A binder for this site on Pseudomonas valyl-tRNA synthetase has to solve a problem of mixed chemistry. The surface is mostly helical, with aromatic and aliphatic side chains lying among charged and polar ones. Covering the greasy parts can favor binding, but polar groups that lose their water in the process need new partners.

Target sequence: MRNLRSVLVGGVLVLLASEAGARGLTKHEVEVCRWGADVARSAQQSKLSGASLYSFRKRLEGRKFSQPWMHKMALGIAEQTYDSRTRMKPAAIQKEYYEGCLRHERAQISKR

Starting 90-residue minibinder: MKSRAERVKERFSSAKKKYKSFVSRFSHDDPDILKLLKEAEEALKEAEEEFKEFLEIVEESDDDDDDIDDKLDFQIRLIFFPLFLLLSKN

This is the structural model for those sequences.
């Protein structure tokens, strides 16, 4: 019962707030979510293509990151994505990550 | 032979293990990091409680469909990405 109400409210808010999903978020916060979503998409694409986690992590080591935390975050995203059995399309993974990231960031604003 | 509830619980435990491995890379000596770790611990407790409620529903529908659990696997992982972000930024 409680979870059903929460799911309905969350689903409605996500649909209505496609653009307003970033309401109250700085440009930086939205960009971080978009960046993480792209990492998740890339990891899923690599996984579905049959590349190993080791291979994907090696490619991450070759990428430039503007901040040290981005490398740590990208590794975490890759590890979770590869440990998942899902065969969702990379674009679907990207969307799910992005929307979840924005939802979490908006919730953190409410707690400030 | 494993039920769907057991398989889904194993996926959550796997995701949590990956998260805890990530957390173990942080210093406990820095007061700012300790504050973030406490915030992350509270968020993890909330996520575990919601997952526990979900598990009760799944246990009542003991069902042998492996494909459904695989399709839900990434959504279980979504619980942890905000926690990764919180810790990574510091």
């Amino acid at each position: 019962m409680r979870n059903l109400r929460s799911v309905l409210v969350g689903g409605v808010l996500v649909l209505l707030a496609s653009e307003a999903g970033a309401r109250g978020l700085t440009k930086h916060e939205v960009e971080v979510c978009r960046w993480g979503a792209d990492v998740a998409r890339s990891a899923q694409q690599s996984k579905l293509s049959g590349a190993s986690l080791y291979s994907f992590r090696k490619r991450l080591e070759g990428r430039k990151f503007s901040q040290p935390w981005m490398h740590k975050m990208a590794l975490g995203i890759a590890e979770q994505t590869y440990d998942s059995r899902t065969r969702m399309k990379p674009a679907a993974i990207q969307k799910e990550y992005y929307e979840g990231c924005l939802r979490h960031e908006r919730a953190q604003i409410s707690k400030r | 032979m494993k039920s769907r509830a057991e398989r889904v619980k194993e996926r959550f435990s796997s995701a949590k293990k990956k998260y805890k491995s990530f957390v173990s890379r942080f210093s406990h000596d820095d007061p700012d990091i300790l504050k973030l770790l406490k915030e992350a611990e509270e968020a993890l407790k909330e996520a575990e409680e919601e997952f526990k409620e979900f598990l009760e529903i799944v246990e009542e529908s003991d069902d042998d469909d492996d494909d459904i659990d695989d399709k839900l696997d990434f959504q279980i992982r979504l619980i942890f990405f905000p926690l990764f972000l919180l810790l990574s930024k510091n």

The binder meets the site through its first and third helices. Every structure and every effect on binding described here is a computational prediction, not a measurement. Each design is built from, and compared with, the best so far, called the incumbent.

## Design 1: D73Q and P82H

Together, D73Q and P82H are predicted to weaken binding. In the incumbent, binder D73 rests against target S84 and hydrogen-bonds to the backbone of target R85, while binder P82 lies against target H104. The variant cannot be placed reliably, and either replacement could be responsible.

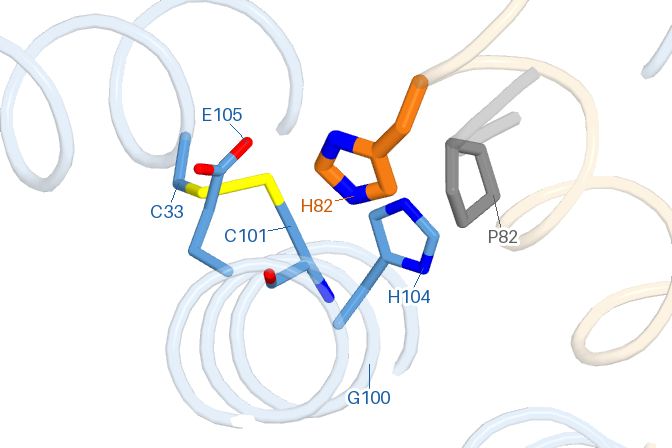
P82H near target C101, H104 and E105, with the old side chain gray, the new one orange and the target's residues blue. Throughout, dashed lines are the polar contacts of just the one model drawn; the description keeps to bonds found in a majority of the models.

## Design 2: R77M

With R77M, predicted affinity is lower. Binder R77 forms a salt bridge with target D83 and hydrogen-bonds to target Q80 and the D83 backbone. No dependable pose emerges for the variant. Methionine is long and flexible but lacks arginine's charge and hydrogen-bond donors, which this polar patch probably needs.

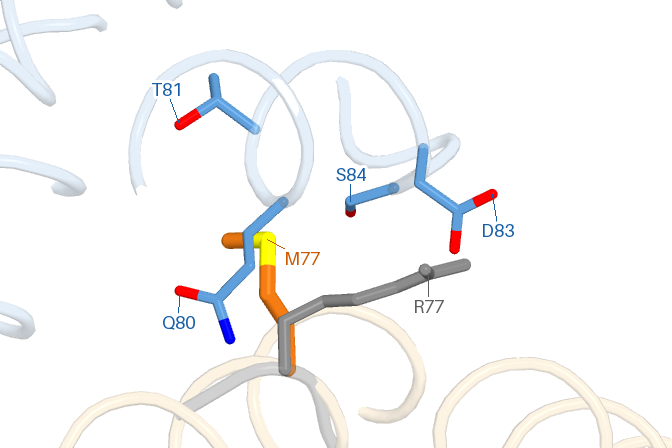
R77M beside target Q80, D83 and S84.

## Design 3: D70E

D70E is predicted to be harmful. Binder D70 only grazes target T86, and glutamate keeps the charge while adding one methylene. The variant's placement is uncertain, and so light an original contact does not explain the loss.

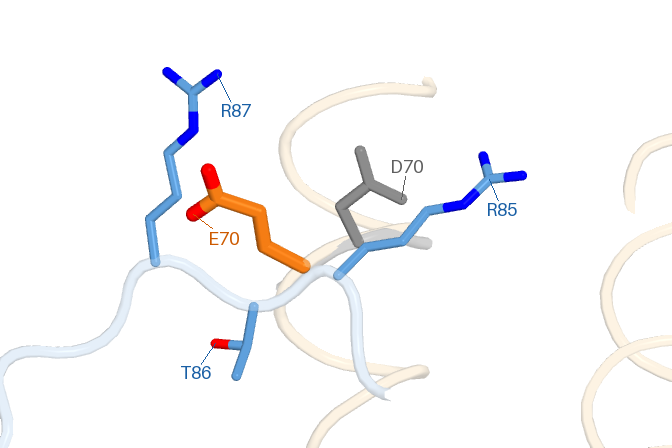
D70E, laid onto the earlier design's pose, near target R85, T86 and R87.

## Design 4: L78F

The replacement L78F is predicted to impair binding. Binder L78 sits against target Y97. An aromatic neighbor might seem to suit a tyrosine, but the variant finds no convincing arrangement on the target. The larger, more rigid ring may fit the space poorly.

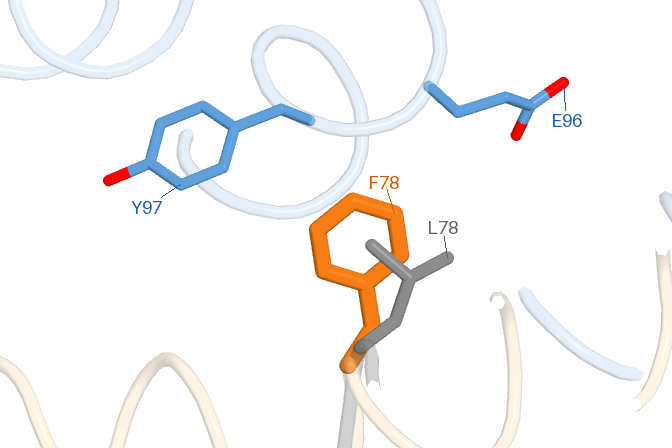
L78F next to target E96 and Y97.

## Design 5: F81Y

F81Y is predicted to diminish binding. Binder F81 nestles among target I77, Q80 and Y97. Tyrosine adds a hydroxyl, which could be costly to accommodate in this largely nonpolar spot, although the modelled complex is too uncertain to confirm that.

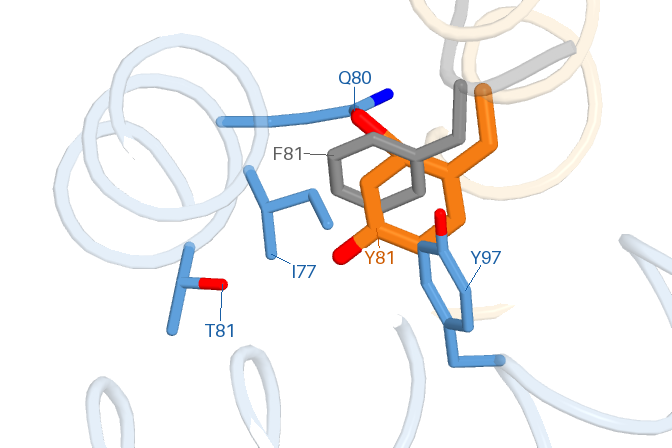
F81Y among target I77, Q80, T81 and Y97.

## Design 6: F81K

Predicted affinity drops with F81K, and again no trustworthy pose results. Lysine gives up the ring that covers target I77 and Y97 and brings a charge that prefers water. Both lysine and tyrosine suggest that this position favors a wholly nonpolar side chain.

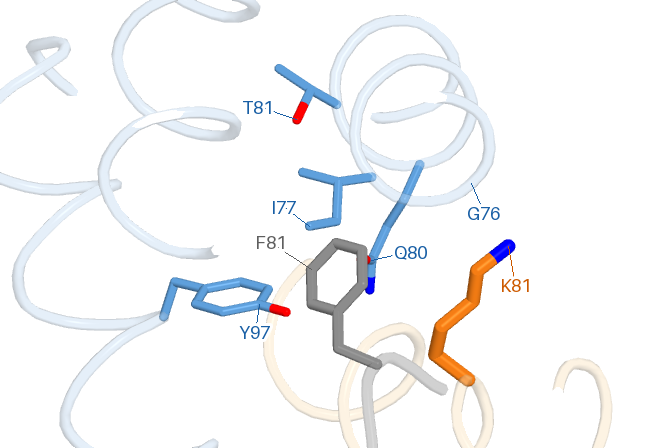
F81K with target I77, Q80 and Y97 around it.

## Design 7: F74W

F74W is predicted to strengthen binding greatly. Binder F74 touches target I93 and E96. Tryptophan keeps those contacts and also reaches target T81, T86 and M88, so its broader ring probably fills space that phenylalanine leaves open.

Elsewhere, binder I57 and S61 meet target V7 and L4, respectively, and binder D65 forms a salt bridge with target R5. Binder S88 loses target M73, and binder K89 loses target W69. This design becomes the incumbent, and W74 is carried forward.

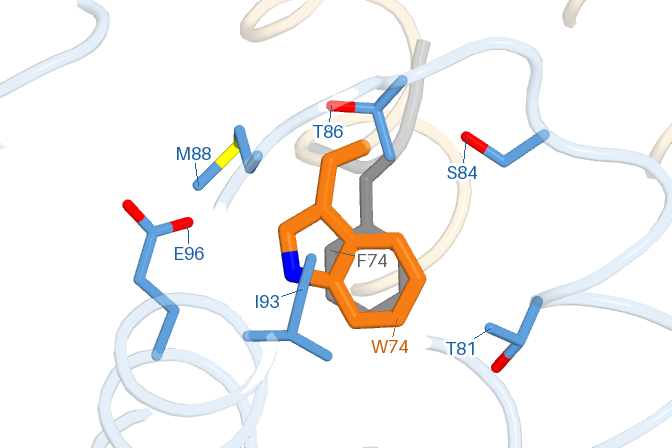
F74W amid target T81, T86, M88, I93 and E96.

## Design 8: D70E with W74 present

On the new incumbent, D70E is predicted to weaken binding. Binder D70 now touches target T86 and makes hydrogen bonds, involving backbone atoms, with it and target R87. Glutamate touches both residues but loses the bonds, perhaps because it is too long for that geometry. Binder D65, I68 and L72 also lose contacts with target R5 or L8.

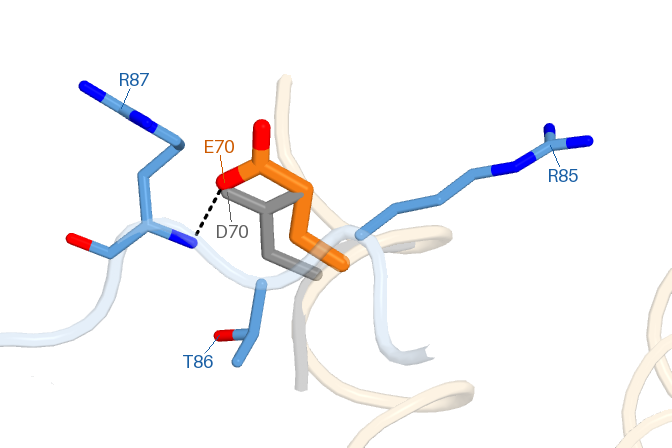
D70E alongside target R85, T86 and R87.

## Design 9: K89Y

K89Y is predicted to be very harmful. In the incumbent, binder K89 forms a salt bridge with target E105. Neutral tyrosine cannot do so, and merely brushes target K72. The binder shifts, and its S14 and A15 lose hydrogen bonds to target D83 and Q80, although its K18 gains a salt bridge with D83. The charge pair may help hold the helices in register.

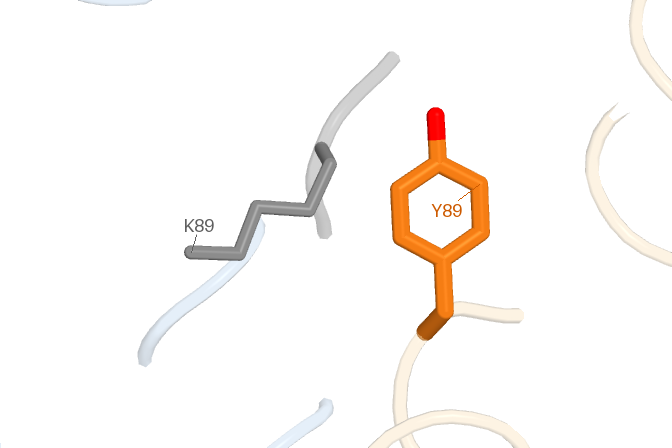
K89Y, with the old binder laid onto the new pose and no target residue close enough to draw.

## Design 10: S14D and F22Y

Predicted affinity is far lower with S14D and F22Y. Binder S14 hydrogen-bonds to target D83, and binder F22 lies over target K72 and G76. Neither new residue keeps a stable contact. Repulsion between the new aspartate and target D83 is plausible, but its effect cannot be separated from the tyrosine's.

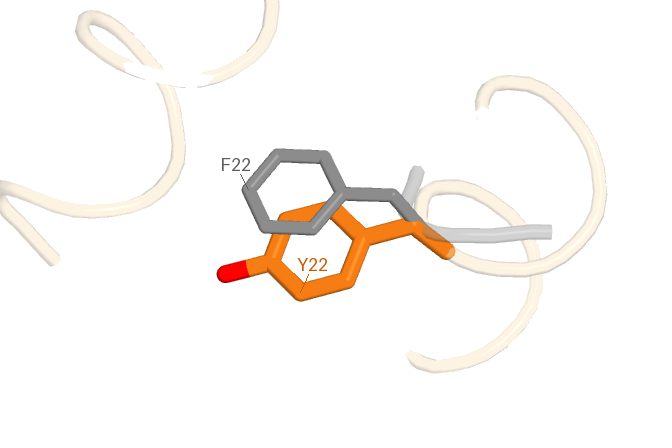
F22Y, with the old binder laid onto the new pose and the target too distant to be drawn.

## Design 11: A15S and D73P

Combining A15S with D73P is predicted to impair binding severely, leaving no credible pose. Binder A15 hydrogen-bonds to target Q80 through its backbone, which serine could in principle also do. Proline removes the binder D73 side chain from beside target S84 and R85 and may distort the third helix. That makes it the likelier cause, though neither replacement is tested alone.

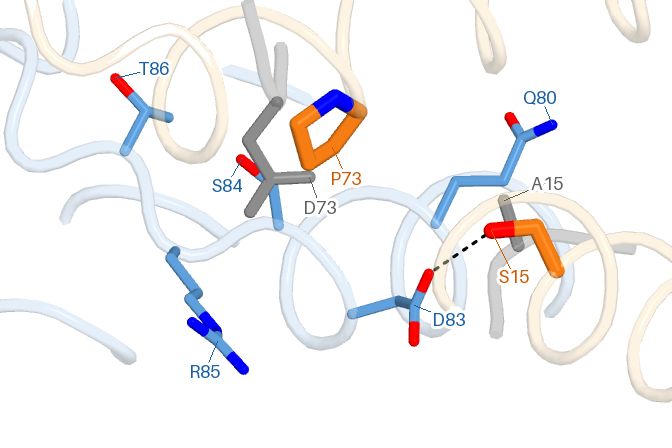
D73P and A15S near target Q80, D83, S84 and R85.

## Design 12: R11Q and F81G

R11Q with F81G is predicted to diminish binding sharply. Binder R11 sits near the like charge of target R85, and glutamine removes that repulsion while keeping only faint contact. At binder position 81, glycine loses target I77 and Q80 and scarcely reaches target Y97. Lost packing and glycine's poor helix propensity probably outweigh any electrostatic relief, but the effects are not isolated.

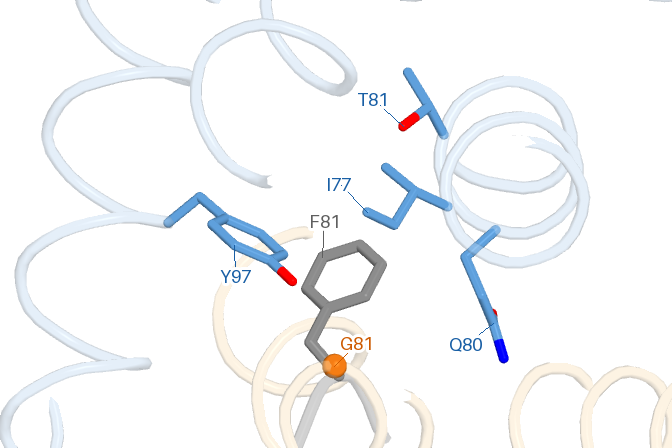
F81G facing target I77, Q80 and Y97.

## Design 13: Q75R

With Q75R, the prediction is weaker binding. Binder Q75 touches target L8 and hydrogen-bonds to target E96. Arginine forms a salt bridge with E96 but gives up L8, and binder I57, S61 and D65 lose their hold on the target's N-terminal helix. The new charge pair apparently does not repay those losses.

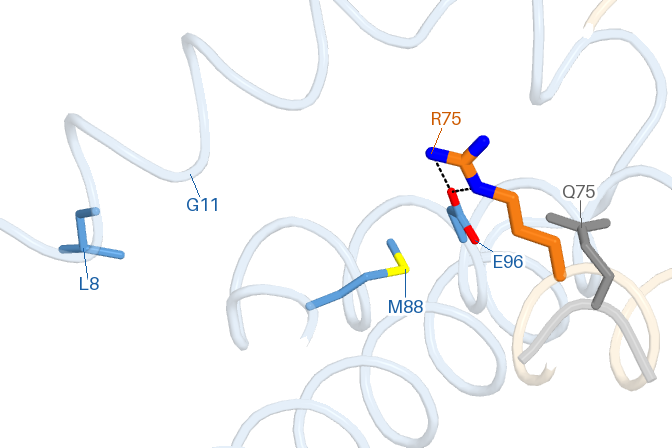
Q75R near target L8, M88 and E96.

## Design 14: D63Q and D73N

The pair D63Q and D73N is predicted to weaken binding greatly, and the binder's position becomes uncertain. Binder D63, in a loop, has only marginal contact with target R5, whereas binder D73 bonds to the backbone of target R85. Asparagine preserves aspartate's size, so charge may matter at position 73, but both replacements remove a negative charge.

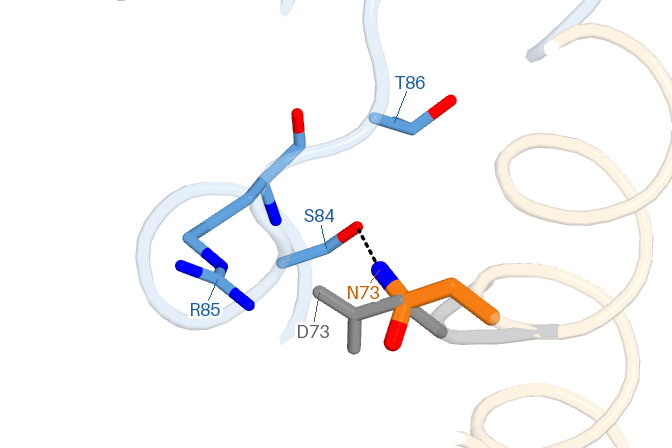
D73N beside target S84, R85 and T86.

## Design 15: F26Y and K71R

F26Y and K71R together are predicted to be strongly harmful. Binder F26 leans on target K72, a contact that tyrosine does not sustain. Binder K71 touches target L8, while arginine meets target M88 instead. The pose moves, and binder S14, A15 and K18 lose their contacts with target Q80 or D83. Even conservative replacements can accompany a rearranged interface, though which one drives it is unresolved.

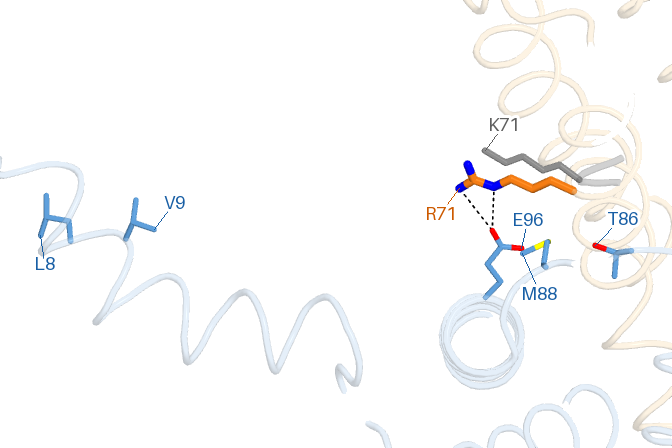
K71R with target L8, V9, M88 and E96.

## Design 16: F81Y with W74 present

On this incumbent, F81Y gives a much lower predicted affinity. The tyrosine hydrogen-bonds to the backbone of target M73 and touches target M73, G76 and I77, abandoning the phenylalanine's contacts with target Q80 and Y97. In the shifted pose, the binder's second helix gains contacts with target R103 and H104, but its first loses hydrogen bonds to target Q80 and D83. Satisfying the hydroxyl seems to cost the original fit.

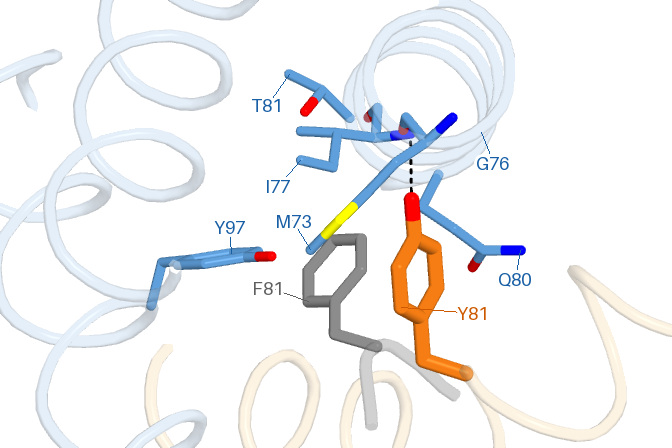
F81Y among target M73, G76, I77, Q80 and Y97.

## Design 17: S61V and D70E

S61V with D70E is predicted to improve binding. Binder S61 touches target L4, whereas valine has no lasting target contact. Binder E70 still touches target T86 but lacks aspartate's hydrogen bonds. Binder W74 trades packing against target T81 and E96 for a hydrogen bond to E96.

Because D70E alone is predicted to be harmful on the same incumbent, valine appears to make the difference, either itself or in combination. The contacts do not explain how. Both replacements are kept.

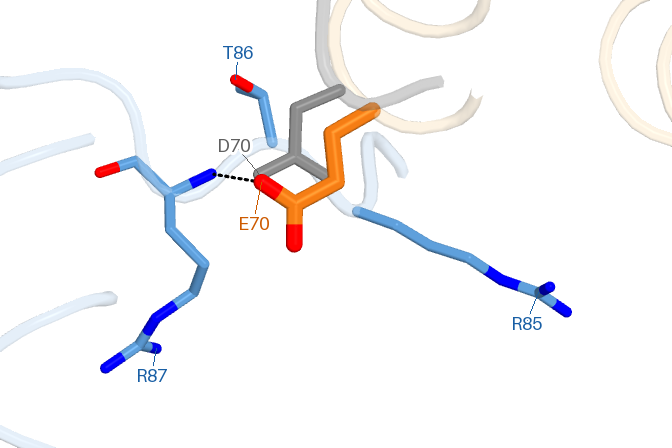
D70E close to target R85, T86 and R87.

## What the target wants

The best design overall carries S61V, D70E and F74W. Its modelled interface is confident, and its predicted affinity is far higher than that of the starting design.

Final sequence: MKSRAERVKERFSSAKKKYKSFVSRFSHDDPDILKLLKEAEEALKEAEEEFKEFLEIVEEVDDDDDDIDEKLDWQIRLIFFPLFLLLSKN

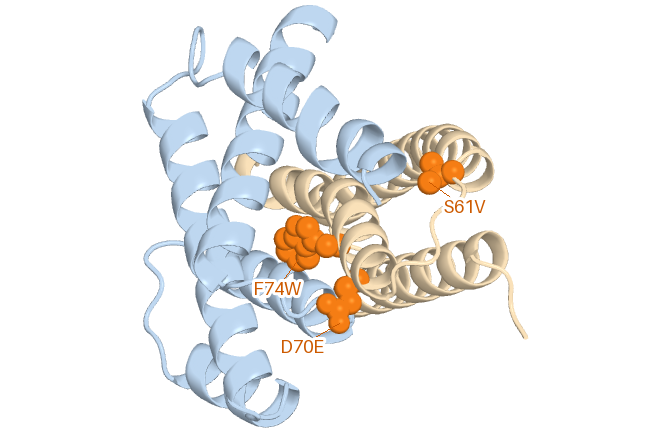
The whole final complex, with the target pale blue, the binder pale orange and the side chains that differ from the start as orange spheres.

The predictions favor an interface centered on the binder's third helix. They support tryptophan at position 74, against target T86, M88 and I93, and phenylalanine at 81, against target I77, Q80 and Y97. Leucine is preferred to phenylalanine at binder position 78, and glutamine to arginine at 75.

Around these, the predictions favor matched polar groups: binder R77 with target Q80 and D83, and binder K89 with target E105. Binder D73, S14, F22 and F26 also look worth keeping, although they are only ever replaced in pairs of changes. Valine at binder position 61 and glutamate at 70 are supported only together.

The changes to avoid, by these predictions, are a hydroxyl or charge at binder position 81, loss of the positive charge at 77 or 89, and new bonds gained at the expense of the surrounding fit.